# Side-chain swaps in a nanobody against an Amylolactobacillus CRM domain protein

The starting design is a 113-residue nanobody modelled against a CRM domain-containing protein from Amylolactobacillus. All structures and binding changes described here come from computation, not experiment.

Target sequence: MLNGKQKRYLRSLAMKQRATMQVGKAGITEAVIKQLQNEIEKNELLKISLLQNTVVEPAEVQVEIQATDATIEFVQKIGRNMVFYKRATEPKNRNISAHVGKLK

Starting nanobody: QVQLVESGGGLVQPGRSLRLSCAASGYRGTIAYMAWYRQAPGKQRELVASITILGPTKYADSVKGRFTISRDNGKNTVYLQMNSLKPEDTAVYYCNVGVGKYWGQGTQVTVSS

Here is the predicted structure of the unmutated complex.
């Protein structure tokens, strides 16, 4: 569970990032979830863009993602972008989480 | 305009079963999140069960092992199979789509001798 300092740090990082994934007309698919799992493991912080042609609500995106992996934390929604965080399971990928762990 | 129609409620004796259905119309595409909530007199509305488009389900602790949520994506319909009903299951049951966005009018379930 992220504390307020940790969330503020992650939000500041997310402001600088481009969305690397999109949810469009097809909505949330197994392919989207697999891509998300790979990306968030490598980078720990993931920004998803909800395209204008999607019928999926932001709340539905969050629920589906967290139902797939409960360790994924929702950080914020910025306009049509959603930001998620997960501490990587592989130590070599723990760049963001190494700093997050120091914020107490 | 999205419409949700619940059916299957009624009065039953303890230990019996009911099957609730909720059909959604006016929705484009397959609904991603579908859920059943319930509200007993004088109590807050509570989640009973939810199901997402990829299949993961969630249940309230009080109904685990007795209730089963399922969906038919082709019909945008969600079901709640309620087995081993108890008096404390008495409530108005509401269908929810879109994580709080759309609600049905509710169907009464009464479990009583």
């Amino acid at each position: 569970m992220l504390n307020g300092k940790q969330k503020r740090y992650l939000r500041s990082l997310a402001m600088k990032q481009r969305a690397t994934m999109q949810v469009g007309k097809a909505g949330i698919t197994e392919a989207v979830i697999k891509q998300l799992q790979n990306e968030i493991e490598k980078n720990e912080l993931l920004k998803i863009s909800l395209l204008q042609n999607t019928v999926v609500e932001p709340a539905e995106v969050q629920v589906e993602i967290q139902a797939t992996d409960a360790t994924i934390e929702f950080v914020q929604k910025i306009g049509r972008n959603m930001v998620f965080y997960k501490r990587a399971t592989e130590p070599k990928n723990r760049n963001i989480s190494a700093h997050v762990g120091k914020l107490k | 305009q999205v419409q949700l129609v619940e059916s299957g409620g009624g009065l039953v004796q303890p230990g019996r079963s009911l099957r609730l259905s909720c059909a959604a119309s006016g929705y484009r595409g397959t609904i991603a999140y579908m859920a059943w909530y319930r509200q007993a007199p004088g109590k807050q509305r509570e989640l009973v069960a939810s199901i997402t488009i990829l299949g993961p389900t969630k249940y309230a602790d009080s109904v685990k092992g007795r209730f089963t949520i399922s969906r038919d994506n082709g019909k945008n319909t969600v079901y709640l199979q309620m087995n081993s009903l108890k008096p404390e299951d008495t409530a108005v049951y509401y269908c929810n789509v879109g994580v709080g966005k759309y609600w049905g009018q509710g169907t009464q379930v009464t479990v009583s001798s």

Each chain is numbered sequentially, without an antibody scheme. The binder's three loops, CDR1 to CDR3, meet a target helix and its surroundings. In CDR1, Ala32 and Tyr33 rest against target Glu60, and Tyr27 hydrogen-bonds to the backbone of target Val55. In CDR2, Thr52 and the backbones of Ile53 and Leu54 hydrogen-bond to target Glu64. In CDR3, Val99 lies against the helix and Lys101 forms a salt bridge with target Glu57.

## Round 1: Thr52 to Arg

According to the prediction, swapping Thr52 to Arg in CDR2 makes the binder far worse at holding the target. Threonine nestles against target Glu64 and hydrogen-bonds to it, whereas the variant cannot be placed reliably. Arginine's charge suits a glutamate, but its length probably does not suit this space.

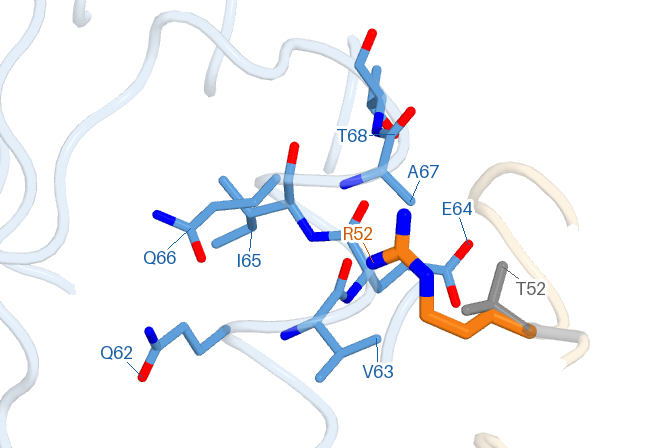
Thr52 to Arg, overlaid on the earlier pose near target Glu64, with the old side chain gray, the new one orange and target residues blue. Here and below, any dashes link polar atoms that lie close in one sampled model; the text goes by what most predictions agree on, which may be fewer bonds.

## Round 2: Arg28 to Ala, Thr52 to Gln

What Arg28 to Ala in CDR1 and Thr52 to Gln do together is sharply reduce predicted binding. No dependable pose emerges. Arg28 only grazes target Val55, so disturbing the threonine's bond to target Glu64 is the likelier cause, although neither swap is isolated.

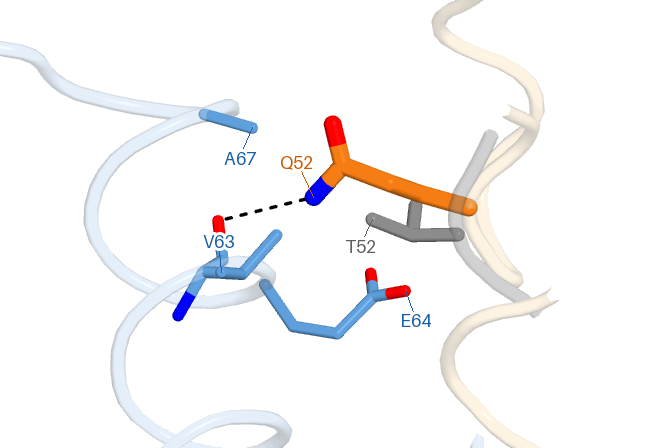
Thr52 to Gln beside target Val63, Glu64 and Ala67.

## Round 3: Arg28 to Thr, Thr52 to Trp, Gly98 to Pro

The computed outcome of Arg28 to Thr, Thr52 to Trp and, in CDR3, Gly98 to Pro is a large loss of engagement. The pose is again uncertain. Tryptophan may crowd target Glu64, while proline may constrain a loop where glycine only brushes target Glu60.

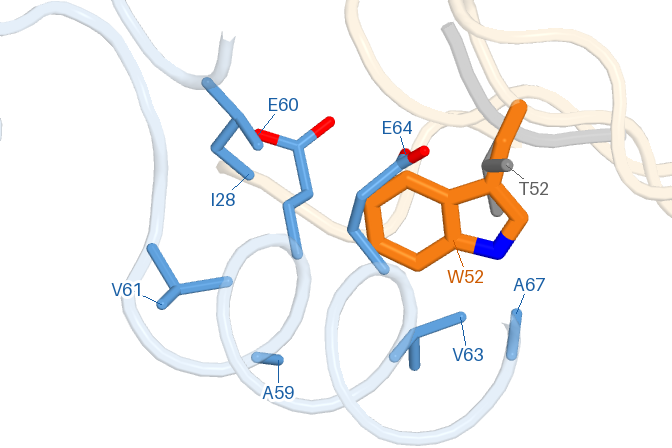
Thr52 to Trp, overlaid on the earlier pose near target Glu60, Val63 and Glu64.

## Round 4: Tyr33 to His

Tyr33 to His in CDR1 is predicted to make the binder better at holding the target, and becomes the running best. Both residues touch target Glu60 and Val63 and hydrogen-bond to Glu60 through their backbone, so these contacts do not explain the gain.

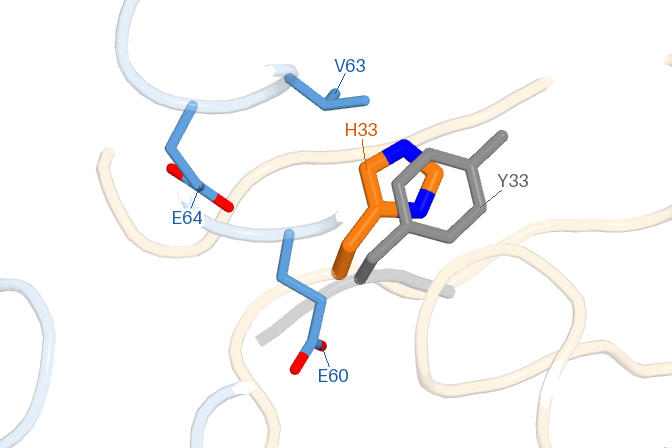
Tyr33 to His beside target Glu60, Val63 and Glu64.

## Round 5: Ala32 to Val

The effect of Ala32 to Val in CDR1 is to reduce modelled binding, so it is not kept. Alanine touches only target Glu60; valine adds a backbone hydrogen bond there and also reaches target Val56 and Glu64. Binder Tyr27 leaves its packing with target Val55 and bonds to Glu60. More contact at position 32 is evidently no guarantee of improvement.

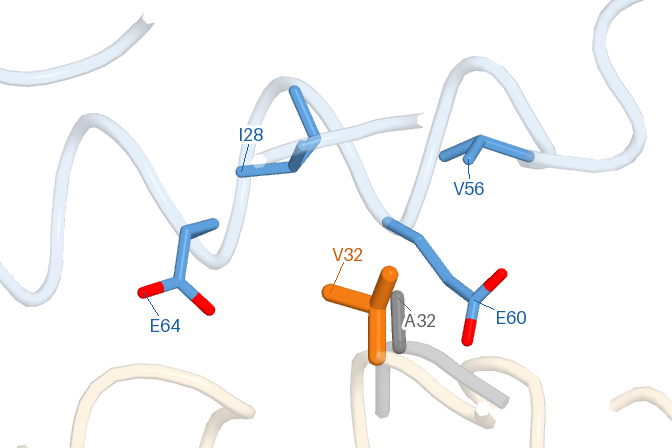
Ala32 to Val among target Ile28, Val56, Glu60 and Glu64.

## Round 6: Ala32 to Val, His33 to Tyr

For Ala32 to Val with His33 to Tyr, the predicted outcome is improved engagement, and both enter the running best. Valine makes the same contacts as in round 5, while the restored tyrosine keeps the backbone bond to target Glu60 and lies against target Val63. Binder Tyr27 shifts from target Val55 to Glu60, and binder Thr30 forms a backbone-to-backbone bond with Val55. Valine's worth therefore seems to depend on its neighbor.

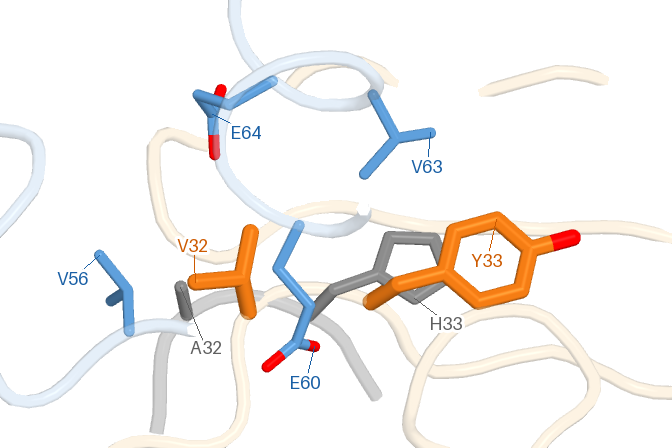
Ala32 to Val and His33 to Tyr near target Val56, Glu60, Val63 and Glu64.

## Round 7: Gly29 to Trp

In the model, Gly29 to Trp in CDR1 leaves the binder worse at holding the target. The ring settles against target Val55, which glycine scarcely reaches. However, binder Tyr27 and Val32 lose their hydrogen bonds to target Glu60, and binder Thr30 loses its bond to Val55. The loop may need glycine's flexibility or small size.

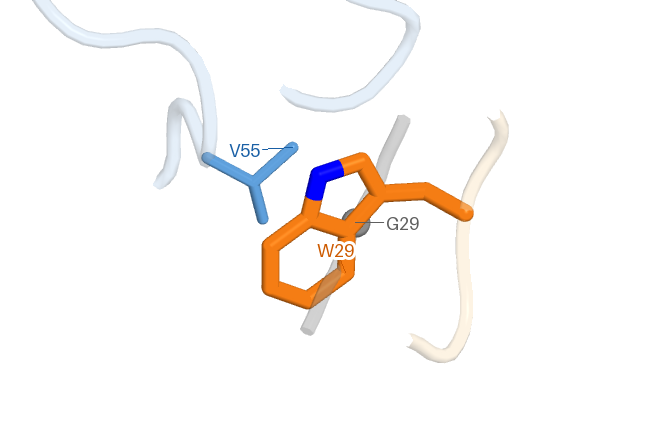
Gly29 to Trp beside target Val55, with the old binder overlaid on the new pose.

## Round 8: Gly29 to Trp, Pro56 to Thr

Combining Gly29 to Trp with Pro56 to Thr in CDR2 greatly reduces expected binding. Tryptophan now touches target Lys25 as well as Val55, and the same CDR1 bonds disappear. Threonine retains proline's contact with target Ala67, yet the steeper fall than in round 7 suggests that it adds a cost.

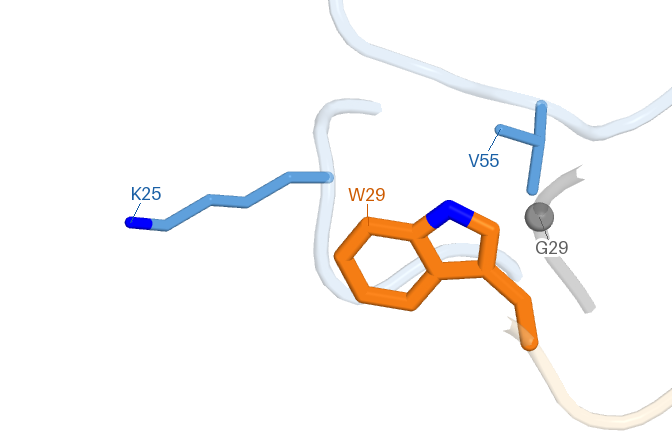
Gly29 to Trp beside target Lys25 and Val55, with the old binder overlaid on the new pose.

## Round 9: Tyr27 to Leu, Tyr33 to Leu, Pro56 to Asp

The predicted result of Tyr27 to Leu, Tyr33 to Leu and Pro56 to Asp is a large loss, with no trustworthy pose. Leucine cannot reproduce Tyr27's hydrogen bond to target Glu60, Tyr33's ring is removed from target Val63, and aspartate brings negative charge toward an acidic helix. Any of these could contribute.

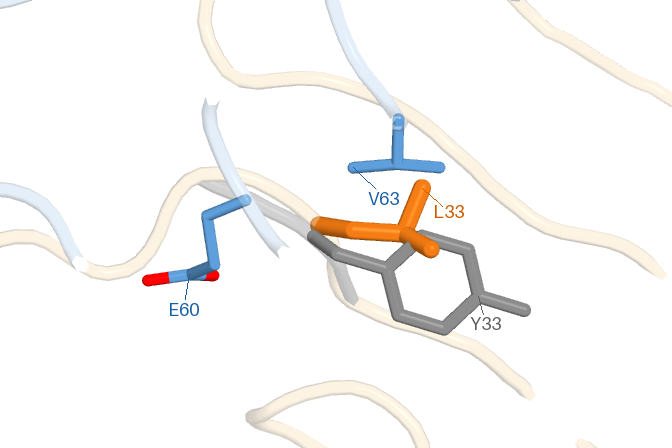
Tyr33 to Leu, overlaid on the earlier pose near target Glu60 and Val63.

## Round 10: Val32 to Gln, Ile53 to Lys, Pro56 to Trp

According to the prediction, Val32 to Gln, Ile53 to Lys and Pro56 to Trp make the binder far better at holding the target, and all join the running best. Glutamine gives up valine's backbone bond to target Glu60 but hydrogen-bonds to target Glu64 and the backbone of target Ile28, spanning helix and loop. In CDR2, lysine keeps isoleucine's backbone bond to Glu64 and adds bonds to the backbone of target Ala26 and Ile28. Tryptophan extends proline's contact with target Ala67 to Thr68, where it also hydrogen-bonds. This round alone cannot apportion the credit.

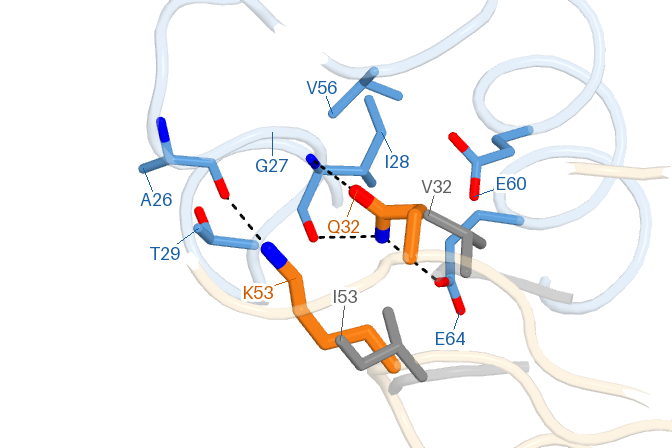
Val32 to Gln and Ile53 to Lys near target Ala26, Ile28, Glu60 and Glu64.

## Round 11: Gln32 to Ala

What Gln32 to Ala does is sharply reduce computed binding. Alanine touches only target Glu60, forfeiting the bonds to target Ile28 and Glu64. Binder Tyr33 and Trp56 also lose hydrogen bonds, suggesting that glutamine steadies the wider interface.

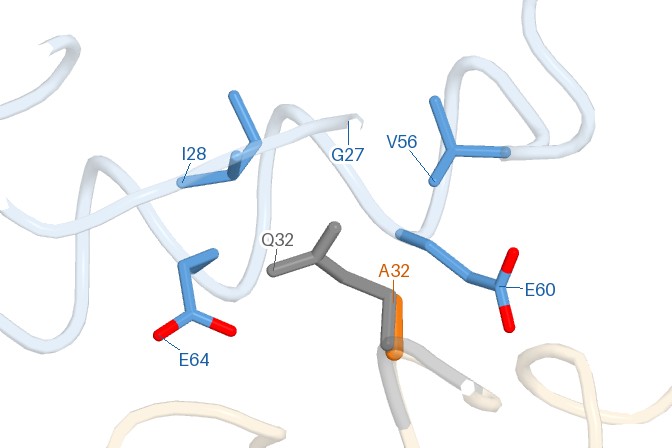
Gln32 to Ala among target Ile28, Val56, Glu60 and Glu64.

## Round 12: Lys53 to Trp

The modelled outcome of Lys53 to Trp is a loss of engagement. The backbone bond to target Glu64 survives, but those to target Ala26 and Ile28 vanish, and new bonds from binder Tyr27 and Thr30 do not compensate. Lysine's flexible chain and terminal amine probably reach the loop's backbone oxygens as a rigid ring cannot.

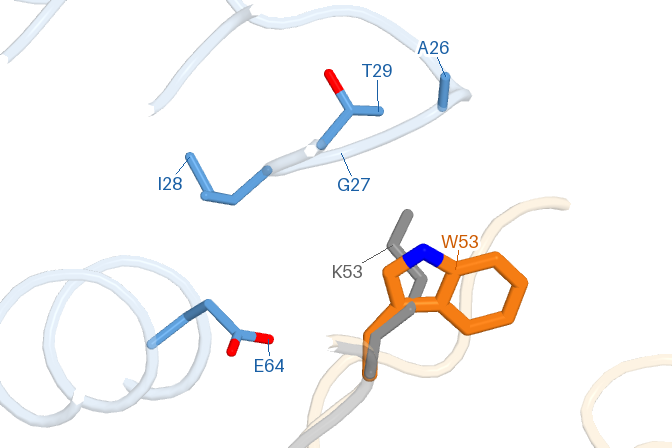
Lys53 to Trp near target Ala26, Ile28 and Glu64.

## Round 13: Gln32 to Val, Lys53 to Phe

Gln32 to Val with Lys53 to Phe is predicted to make the binder far worse at holding the target. Both positions still meet the target helix, but neither nonpolar side chain can hydrogen-bond, and their links to target Ala26 and Ile28 are gone.

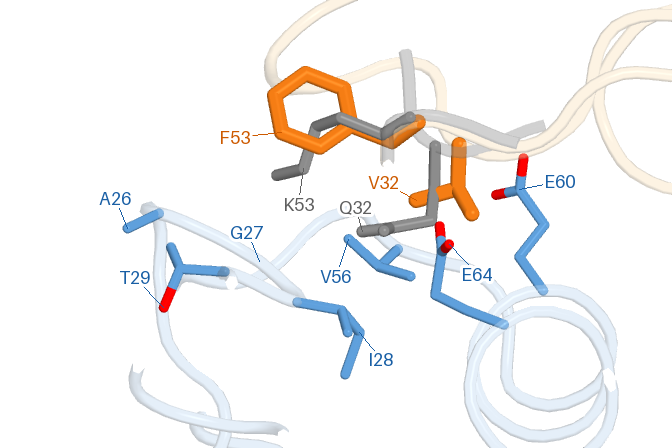
Gln32 to Val and Lys53 to Phe near target Ala26, Ile28, Glu60 and Glu64.

## Round 14: Gln32 to Val

The effect of Gln32 to Val alone is a large reduction in predicted binding. Valine touches target Glu60 and Glu64 and bonds to Glu60 through its backbone, but misses target Ile28 and Val56. Even with Lys53 present, glutamine's reach and amide group appear to matter.

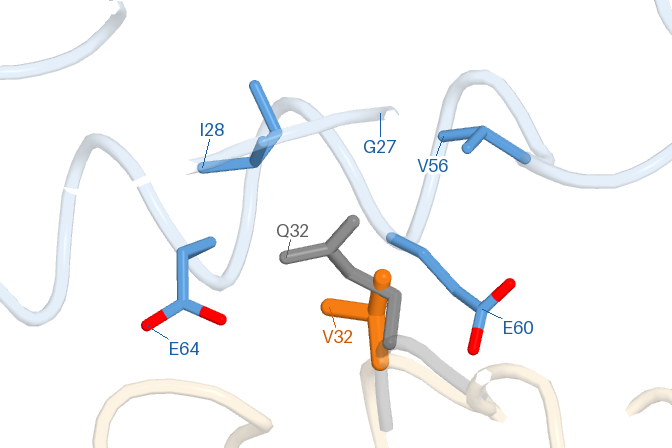
Gln32 to Val among target Ile28, Val56, Glu60 and Glu64.

## Round 15: Thr52 to Val, Lys53 to Tyr

For Thr52 to Val with Lys53 to Tyr, the computed outcome is a large loss. Valine, similar to threonine in shape, touches target Val63, Glu64 and Ala67 but lacks the hydroxyl that bonds to Glu64. Tyrosine, like the other rings tried at 53, fails to bond to the target loop. Both deficits may count.

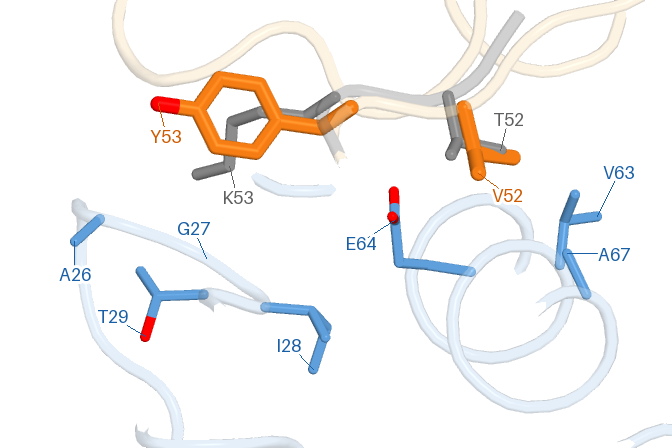
Thr52 to Val and Lys53 to Tyr near target Ala26, Ile28, Val63 and Glu64.

## Round 16: Trp56 to Val, Gly98 to Lys

In the model, Trp56 to Val and Gly98 to Lys leave the binder far worse at holding the target. Valine retains target Ala67 but loses Thr68. Lysine, where glycine makes little contact, gains a salt bridge with target Glu60 and a bond to the backbone of target Val55. Either these fail to offset the missing ring or lysine carries its own cost.

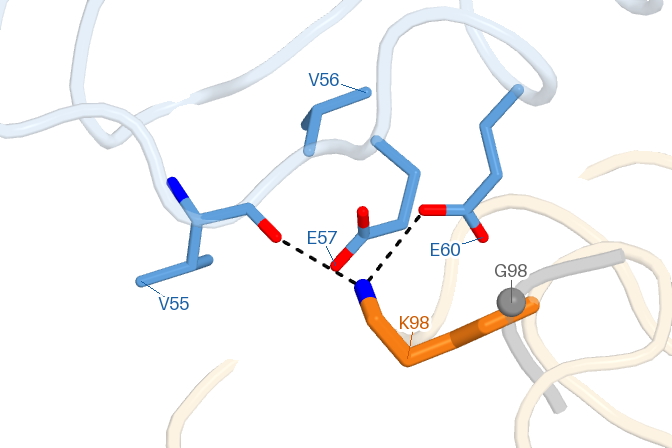
Gly98 to Lys near target Val55, Glu57 and Glu60.

## Round 17: Tyr27 to Asp, Gln32 to Glu, Lys101 to Val

Together, Tyr27 to Asp, Gln32 to Glu and Lys101 to Val greatly reduce expected binding. Aspartate loses tyrosine's contact with target Val55. Glutamate still bonds to target Ile28 but places like charge beside target Glu64, and valine touches target Glu57 without a salt bridge. Each swap makes the binder more negative, which plausibly suits this acidic surface poorly.

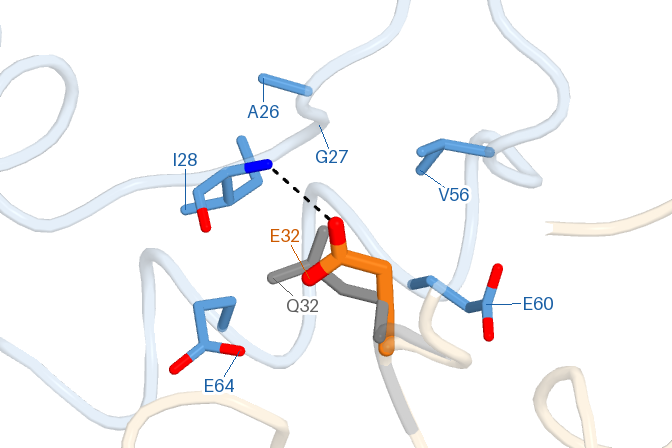
Gln32 to Glu among target Ile28, Val56, Glu60 and Glu64.

## The resulting design

The best design overall comes from round 10. It differs from the start by Gln32, Lys53 and Trp56, and is predicted to bind far better, with a confidently modelled interface.

Final nanobody: QVQLVESGGGLVQPGRSLRLSCAASGYRGTIQYMAWYRQAPGKQRELVASITKLGWTKYADSVKGRFTISRDNGKNTVYLQMNSLKPEDTAVYYCNVGVGKYWGQGTQVTVSS

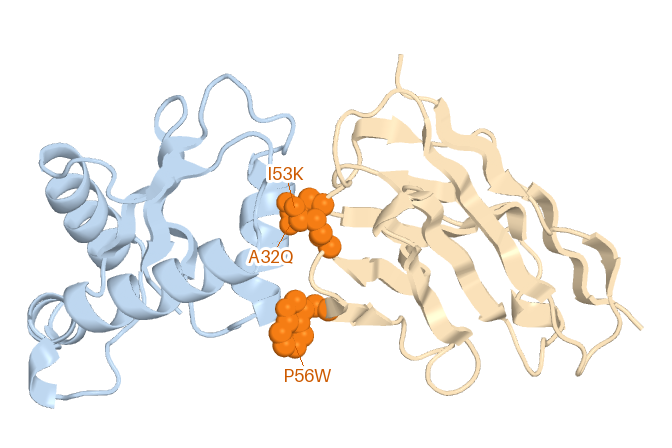
The final complex, with the target pale blue, the binder pale orange and side chains that differ from the start as orange spheres.

## What the target asks of a binder

The predictions favor a binder that grips both the helix around target Glu60 and Glu64 and the loop backbone at target Ala26 and Ile28. Single swaps support a neutral amide at binder position 32, a long amine-bearing chain at 53, a small hydroxyl-bearing residue at 52 and glycine at 29. Support is less direct for tryptophan at 56, against target Ala67 and Thr68, and lysine at 101, opposite target Glu57. Binder Tyr27, Tyr33, Leu54 and Val99 supply the surrounding packing.

The same predictions argue against long or bulky residues at 52, aromatic rings at 53, short nonpolar replacements for Gln32, tryptophan at 29 and, more tentatively, added negative charge facing the target's glutamates.